# Reading a binder's interface on a DUF1905 domain, one replacement at a time

## How the starting design sits

The target is a DUF1905 domain-containing protein from Actinomycetota. Its sequence is: MDIVFDAELWVWDARRADTWTFVSLPADASDEISDLTEGSRPGFGSVRVRVRVGATTWTTSVFPDKARGCYVLPVKRAVREAEGLHPGDTTAVTLEVLTRPA

The binder is an 81-residue miniprotein, which starts as: GSIFEIPTYNAKGEELTILFDKDTLTYYLVDKNGKIVGSMTLVSNSSAIEFLEYLADDIPKDYYSKEELKEILEKAKKFIN

Predicted structure:
């Protein structure tokens, strides 16, 4: 099942340094992920996903950010460089939640 | 303590420190003046460890040797657990 949304890249360092960069999942996407994972292992928090942005596909985790009330997705430097993405840009994101082998 | 620190810098060469508060499961980025410029509160130790691994992956490569970074990560993981 694919979760699709547009999101703006933001930098963890509020001074616009080109370091640790994320997108925030919208509330409906965050709720979908939360619902899919609660029945498996409550309390673990991060969720493994396959992500597509532009032509780049990779695997990572989305992290529950308590202060923001949503999951956040790291967009690593290699992806940002490959896709020409910068903080403040909006991009389409496709996520597939990966179920762990039991 | 309940606090772990990893000094680093941003892509512009400005000093930063990654702080982790075990009691709140919160990472902070702190600038050279002591101002918090970023934060992330996680919900579990395992999430905090996975987030740490992401942070380490994007630390500028010339700040720590591979061996130094490995030691820092092992200490940090032990601290989180």
């Amino acid at each position: 099942m694919d979760i699709v949304f547009d999101a703006e890249l933001w930098v963890w360092d509020a001074r616009r340094a080109d370091t640790w960069t994320f997108v925030s999942l919208p509330a409906d996407a965050s709720d979908e992920i939360s619902d899919l994972t609660e029945g498996s292992r409550p309390g673990f928090g991060s969720v493994r996903v396959r992500v597509r942005v532009g032509a780049t596909t990779w695997t990572t985790s989305v992290f529950p950010d308590k202060a923001r009330g949503c999951y956040v997705l790291p967009v690593k430097r290699a992806v940002r460089e490959a896709e020409g993405l910068h903080p403040g840009d909006t991009t389409a994101v496709t996520l597939e939640v990966l179920t762990r082998p039991a | 303590g309940s606090i772990f620190e990893i000094p680093t810098y941003n892509a512009k060469g400005e000093e930063l420190t990654i702080l982790f508060d075990k009691d709140t499961l919160t990472y902070y980025l702190v600038d050279k003046n002591g101002k918090i410029v970023g934060s992330m509160t996680l919900v579990s130790n395992s999430s905090a460890i996975e987030f740490l691994e992401y942070l380490a992956d994007d630390i500028p490569k010339d700040y720590y040797s591979k061996e130094e970074l490995k030691e820092i990560l092992e200490k940090a993981k032990k601290f989180i657990n």

All structures and binding outcomes here are computed predictions; none has been measured.

How does the starting design sit? In the model, its sheet and first helix close around the target's W12 and W20. Binder residues Y27, L29, M40, F51 and L55 all pack on W12, while I18, L29, Y54, L55, D58 and I59 reach W20. F51 also covers the target's F22 and F63. At the rim, binder E14 pairs with target R15, and binder D58 with target R80.

Each candidate changes the current lead, and its replacements are kept only if predicted binding improves.

## From the first strand to helix 1

Pick the right word for the N10V/L42A/L55F candidate's binding: stronger or weaker? In the starting design, N10 on strand 1 packs on target A17, L42 in the loop before helix 1 packs on F63, and L55 on helix 1 packs on W12 and W20, with its backbone hydrogen-bonded to W20.

Prediction: Weaker. F55 keeps all of the contacts of L55, but A42 loses F63 and V10 moves to target R16 and T19. Alanine is probably too small to fill leucine's place, though the three replacements can't be separated.

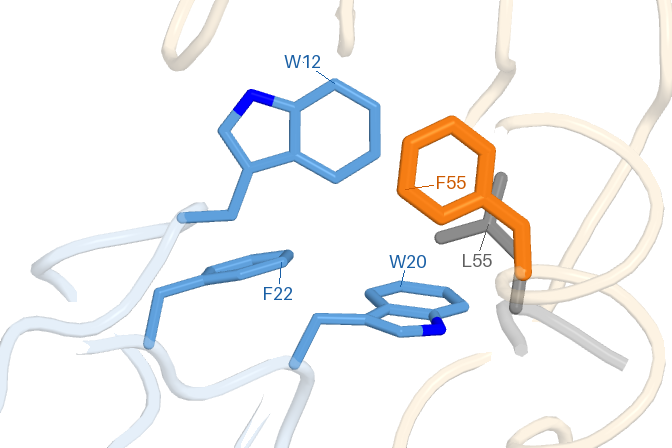
Close-up of L55F, with the old side chain in gray, the new one in orange and target residues W12, W20 and F22 in blue. Dashes in these pictures mark polar contacts in a single prediction; the text counts only contacts that most of the models share.

## The loop before helix 1

With L42P/S44N/S47D, is binding to the target tightened or loosened? L42 packs on target F63, S44 lies close to F44 and its neighboring glycines, and the side chain of S47 hydrogen-bonds to the backbone of S46.

Prediction: Seemingly neither. P42 loses F63, while D47 keeps its bond to the S46 backbone, adds one to the S46 side chain and packs on F63. N44 changes little. The gains at 47 may offset the loss at 42, but the set doesn't show this directly.

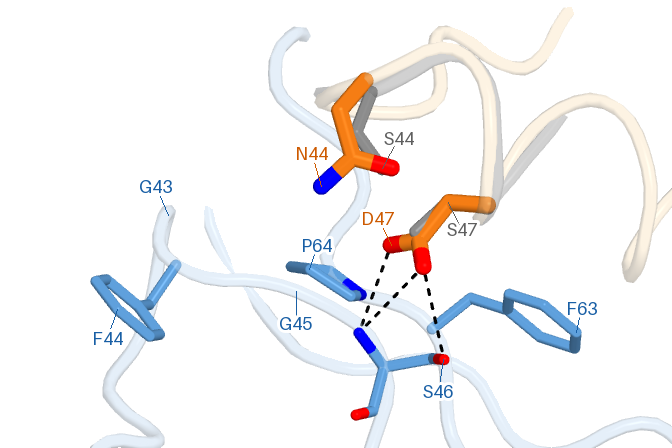
Close-up of S47D and S44N beside target residues G43, F44, G45, S46, F63 and P64.

Does binding survive V43W intact? V43, in the same loop, packs on target G45 and P64.

Prediction: Yes, intact. W43 packs on target F44, P64 and K66. The larger ring gains neighbors without a predicted gain in affinity, so extra contact area here seems to count for little.

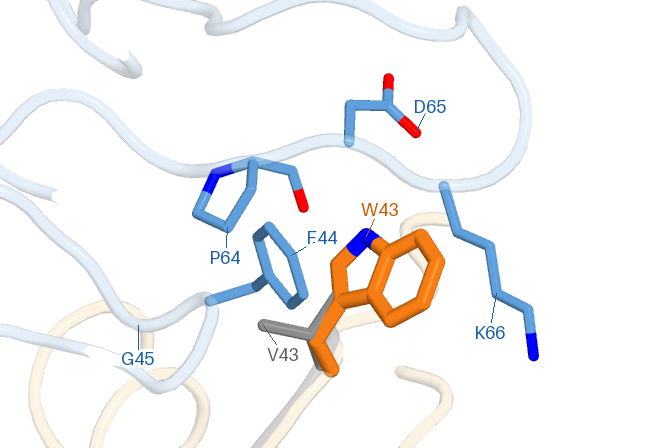
Close-up of V43W with target residues F44, G45, P64, D65 and K66.

## The buried face of helix 1

Is the binding of the binder to the target lower or higher after E14L/F51D/L55I? E14 on strand 2 forms a salt bridge with target R15; F51 packs on W12, F22 and F63; L55 packs on W12 and W20.

Prediction: Lower, by a large margin. The model no longer places the binder reliably, so no new contacts can be read. A charged aspartate in place of F51, among target aromatics, is a likely contributor, but the replacements come as a set.

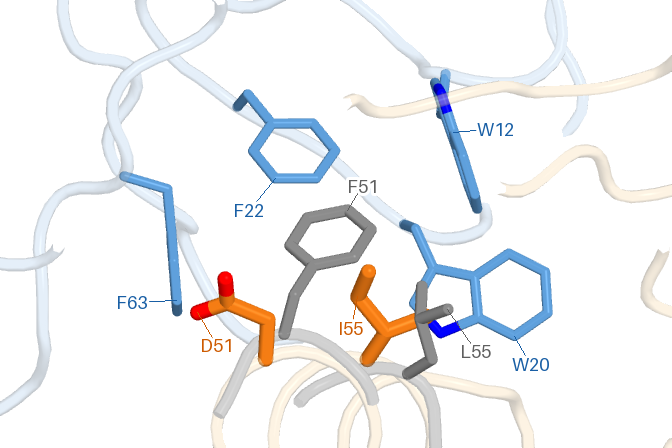
Close-up of F51D and L55I, the candidate laid onto the earlier design's pose, with target residues W12, W20, F22 and F63.

Does the binder bind the target better with N10L/L16D/L55Q? N10 packs on target A17, L16 on strand 2 sits loosely near D13 and R15, and L55 lies against W12 and W20.

Prediction: No, much worse. Again the pose can't be trusted. Glutamine is polar where leucine meets two tryptophans, which plausibly hurts, but the blame can't be divided among the three.

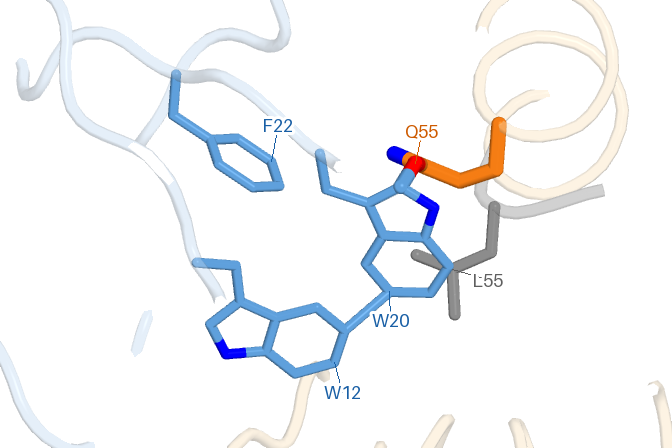
Close-up of L55Q with target residues W12, W20 and F22.

## The start of helix 1 and its loop

Stronger or weaker: which word fits the S47F candidate? S47, at the start of helix 1, offers its side chain to the backbone of target S46.

Prediction: Neither; about equal. F47 gives up that hydrogen bond and packs on target S46, F63 and P64 instead. One kind of contact appears to stand in for the other.

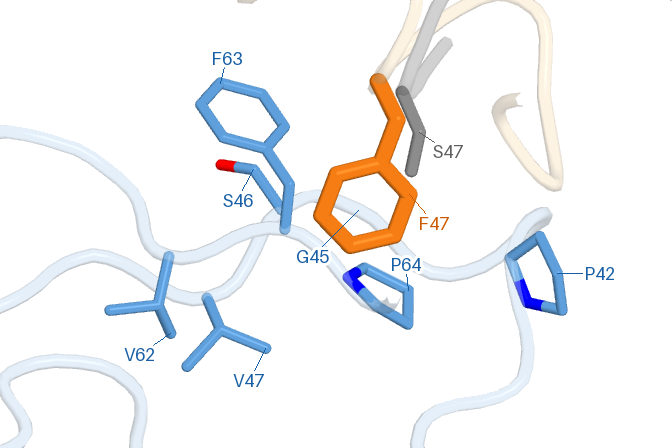
Close-up of S47F with target residues P42, G45, S46, V47, V62, F63 and P64.

Does L42I tighten or loosen the hold on the target? L42 packs on target F63.

Prediction: Seemingly neither. I42 still packs on F63, as might be expected from a side chain of the same size and greasiness. Nearby, V43 lets go of P64 while S47 gains a hydrogen bond to S46.

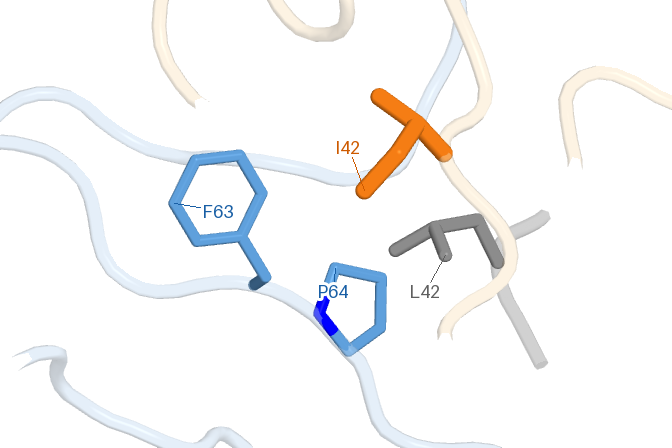
Close-up of L42I with target residues F63 and P64.

## The loop after helix 1

Does binding survive I59M intact? I59, just past helix 1, packs on target W20.

Prediction: Yes, and it improves. M59 still packs on W20, and neighboring D58 now packs on K76, though Y54 loses its hydrogen bond to the backbone of T21. Methionine's longer, more flexible side chain may suit the broad tryptophan better. M59 is carried forward in the new lead.

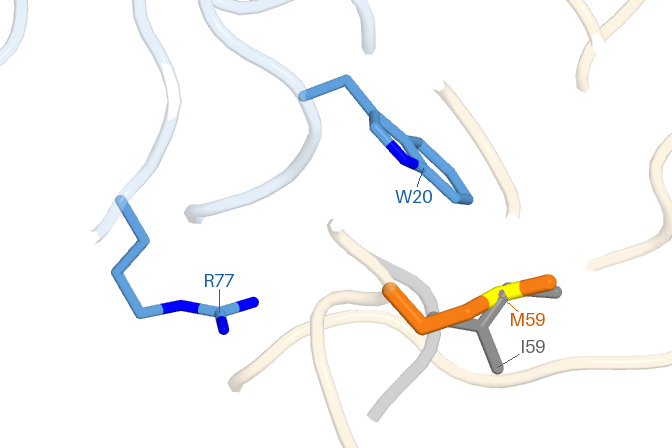
Close-up of I59M with target residues W20 and R77.

## Helix 1 against the aromatic patch

Is binding higher or lower after E14V/F51L/L55R? In the current lead, E14 pairs with target R15, F51 packs on W12, F22 and F63, and L55 packs on W12 and W20.

Prediction: Lower, and by a lot. R55 finds a salt bridge with target D18, yet the whole pose shifts. L51 loses W12, and V14 has no charge to offer R15. The new salt bridge evidently doesn't make up for what the set disturbs.

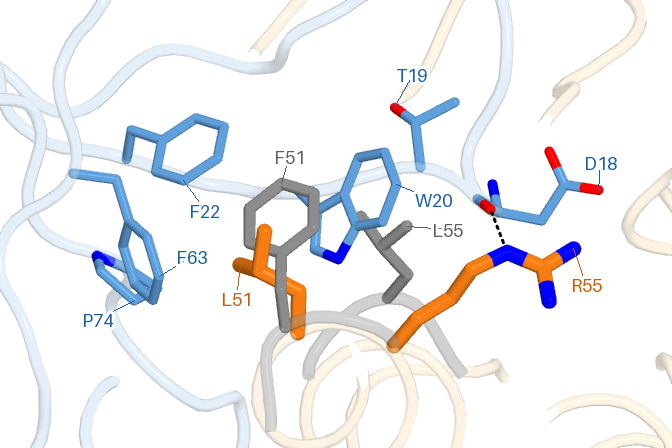
Close-up of F51L and L55R, the old binder laid onto the new pose, with target residues D18, T19, W20, F22, F63 and P74.

Does the binder do better with S47G/Y54L/L55Y? S47 now only grazes target S46 and F63, Y54 packs on W20, F22 and P74, and L55 holds W12 and W20.

Prediction: No, far worse. The pose shifts again. L54 loses all three of its packing partners, and Y55 keeps W20 but not W12. Leucine can't replace the aromatic ring of Y54, which may matter, but no single replacement can be blamed.

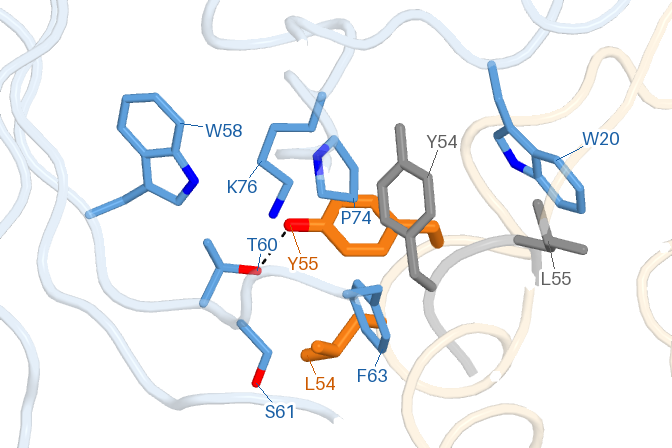
Close-up of L55Y and Y54L with target residues W20, W58, T60, S61, F63, P74 and K76.

Pick a word for the F51V candidate: stronger or weaker? F51 packs on target W12, F22 and F63.

Prediction: Weaker. V51 holds only F63. As the sole replacement, it ties the loss to this position: valine is probably too small to reach all three aromatics.

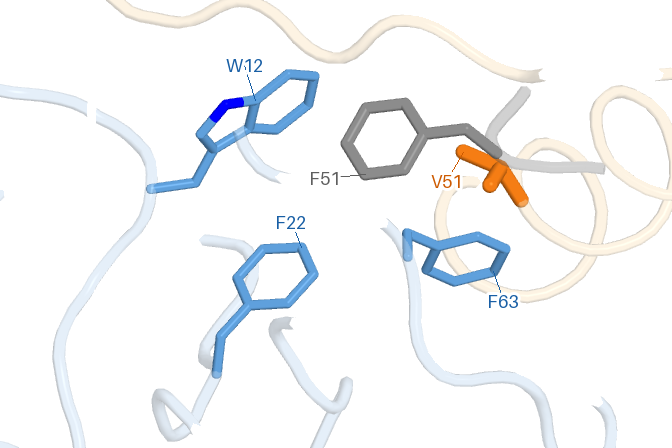
Close-up of F51V with target residues W12, F22 and F63.

With L55S, is the binding tightened or loosened? L55 packs on W12 and W20, and its backbone hydrogen-bonds to W20.

Prediction: Loosened, by the look of it, and severely. The model finds no dependable pose. This too is a lone replacement, so the leucine itself appears to matter; serine is small and polar where a greasy side chain fills the space between tryptophans.

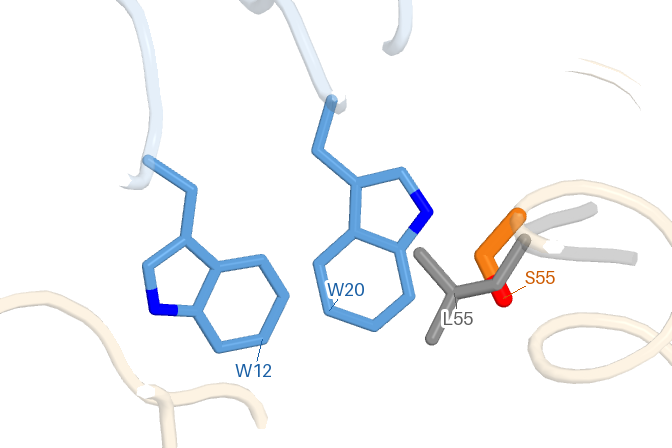
Close-up of L55S with target residues W12 and W20.

Does binding come through L16A/S47T/L55Y intact? L16 and S47 make only light contact with the target, near D13 and R15 and near S46 and F63 respectively, while L55 packs on both tryptophans.

Prediction: No, it weakens greatly. The pose is unreliable, so the contacts don't explain the result. Tyrosine at 55 is bulkier and more polar than leucine, a possible cause that the other two replacements leave unproven.

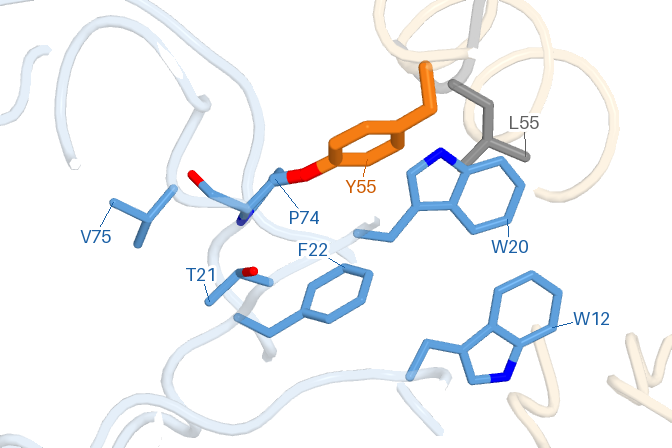
Close-up of L55Y with target residues W12, W20, T21, F22, P74 and V75.

## Strand 3 over the target's loop

Is binding lower or higher after A11G/L29G/G38L? A11 packs on target D18, L29 on strand 3 packs on W12, D13 and W20, and G38 on strand 4 lies near W12.

Prediction: Lower. G29 touches nothing steadily, while L38 picks up W12 and D13. Glycine has no side chain to cover the tryptophans, and L38 seems not to compensate, though the effects remain mixed.

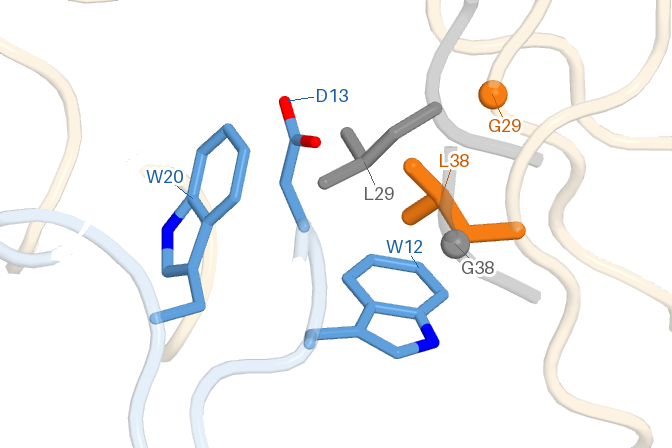
Close-up of L29G and G38L with target residues W12, D13 and W20.

Does the binder hold the target better with L29M? L29 packs on W12, D13 and W20.

Prediction: No, worse. M29 packs on the same three residues, but V37 on strand 4 loses D13 and its backbone hydrogen bond with A14. Why so similar a side chain should cause this isn't clear from the contacts.

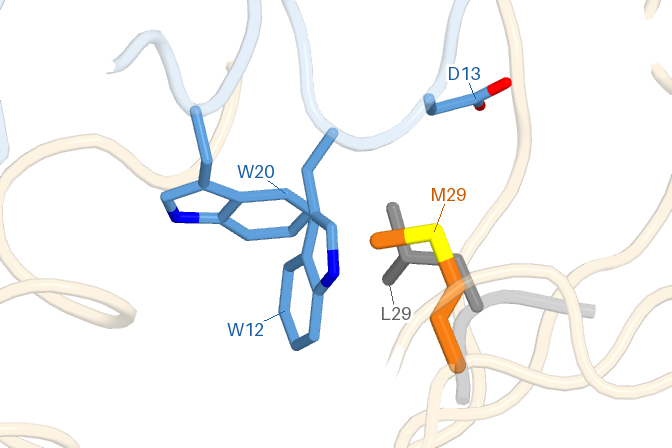
Close-up of L29M with target residues W12, D13 and W20.

## Helix 1 and its far end

Which word suits Y54F/A56L/K66E: stronger or weaker? Y54 packs on target W20, F22 and P74; A56 on helix 1 and K66 on helix 2 have no steady contact with the target.

Prediction: Stronger. F54 packs on the same three residues, and L56 and E66 still touch nothing. Phenylalanine keeps the aromatic ring without the polar hydroxyl, which may help, but the gain belongs to the set. Salt bridges from E14 to R15 and D58 to R80 disappear, so the contacts don't fully explain it. All three replacements join M59 in the new lead.

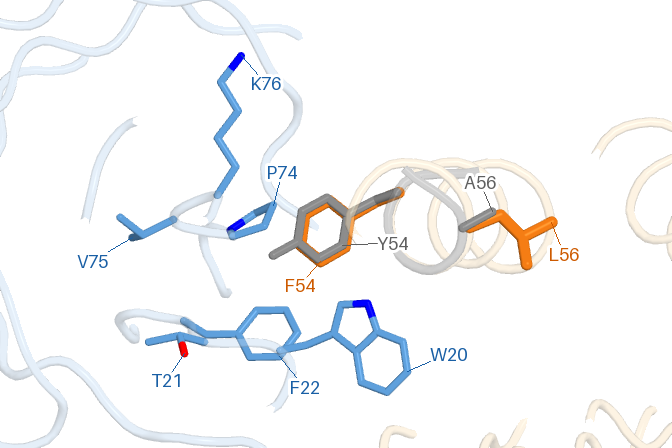
Close-up of Y54F and A56L with target residues W20, T21, F22, P74, V75 and K76.

Is the grip tightened or loosened by D31E/V43N/D58W? D31 forms a salt bridge with target R15, V43 packs on P64 and K66, and D58 packs on K76, with its backbone bonded to W20 and its side chain to the backbone of R77.

Prediction: Loosened, by the look of it, and heavily. E31 keeps its salt bridge and N43 keeps only P64. W58 packs on W20, P74, V75 and K76 but loses both hydrogen bonds. Trading a compact acid for a large ring may be costly here, though the set leaves this open.

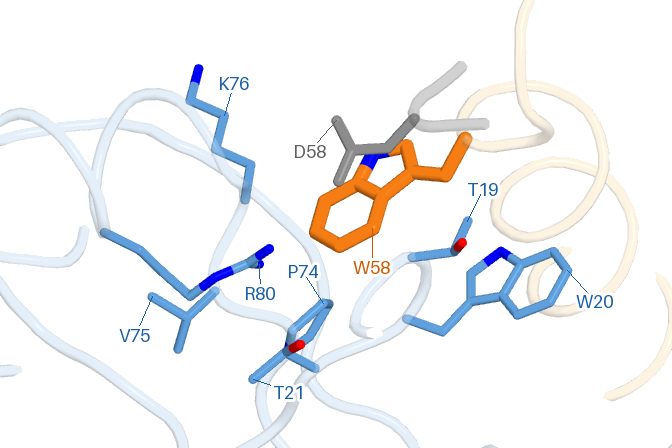
Close-up of D58W with target residues T19, W20, T21, P74, V75, K76 and R80.

The best design overall is therefore the lead carrying I59M and Y54F/A56L/K66E, predicted to bind far better than the start: GSIFEIPTYNAKGEELTILFDKDTLTYYLVDKNGKIVGSMTLVSNSSAIEFLEFLLDDMPKDYYSEEELKEILEKAKKFIN

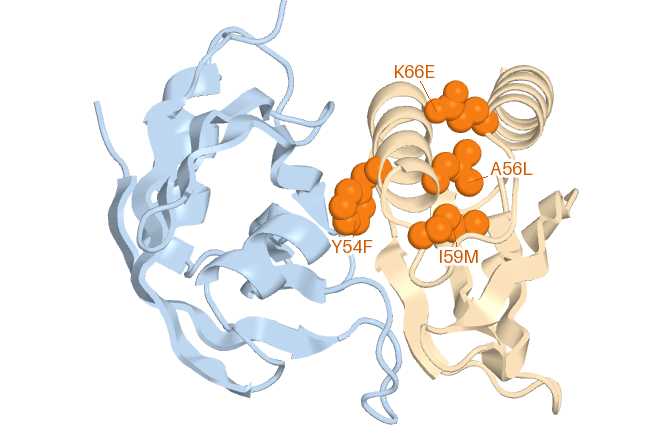
The whole final complex, with the target in pale blue, the binder in pale orange and the side chains that differ from the start as orange spheres.

## What this target wants from a binder

Which positions carry the interface? The predictions favor a greasy, well-fitted core around target W12, W20, F22 and F63. Binder position 55 wants leucine: serine alone is predicted to be ruinous, and every other residue tried there belongs to a weaker candidate. Position 51 wants phenylalanine, since valine alone weakens binding. Position 29 wants leucine, with even methionine predicted to be worse.

What suits the edges of that core? Methionine at 59 is the one gain traced to a single replacement. An aromatic ring at 54 looks favorable, with phenylalanine part of a better set and leucine part of a much worse one. Positions 42, 43 and 47 are more forgiving: isoleucine, tryptophan and phenylalanine, respectively, change little when tried alone.

What about charge? Target R15 and R16 offer partners for acids, and D31 meets R15 in the final model. The E14 salt bridge looks dispensable, as the final design lacks it. Keeping D58 seems prudent, though its replacement was tested only within a set.

What should be avoided? The predictions speak against small or polar side chains facing the tryptophans, and against counting contacts as proof of strength: new packing or a new salt bridge often brings no predicted gain.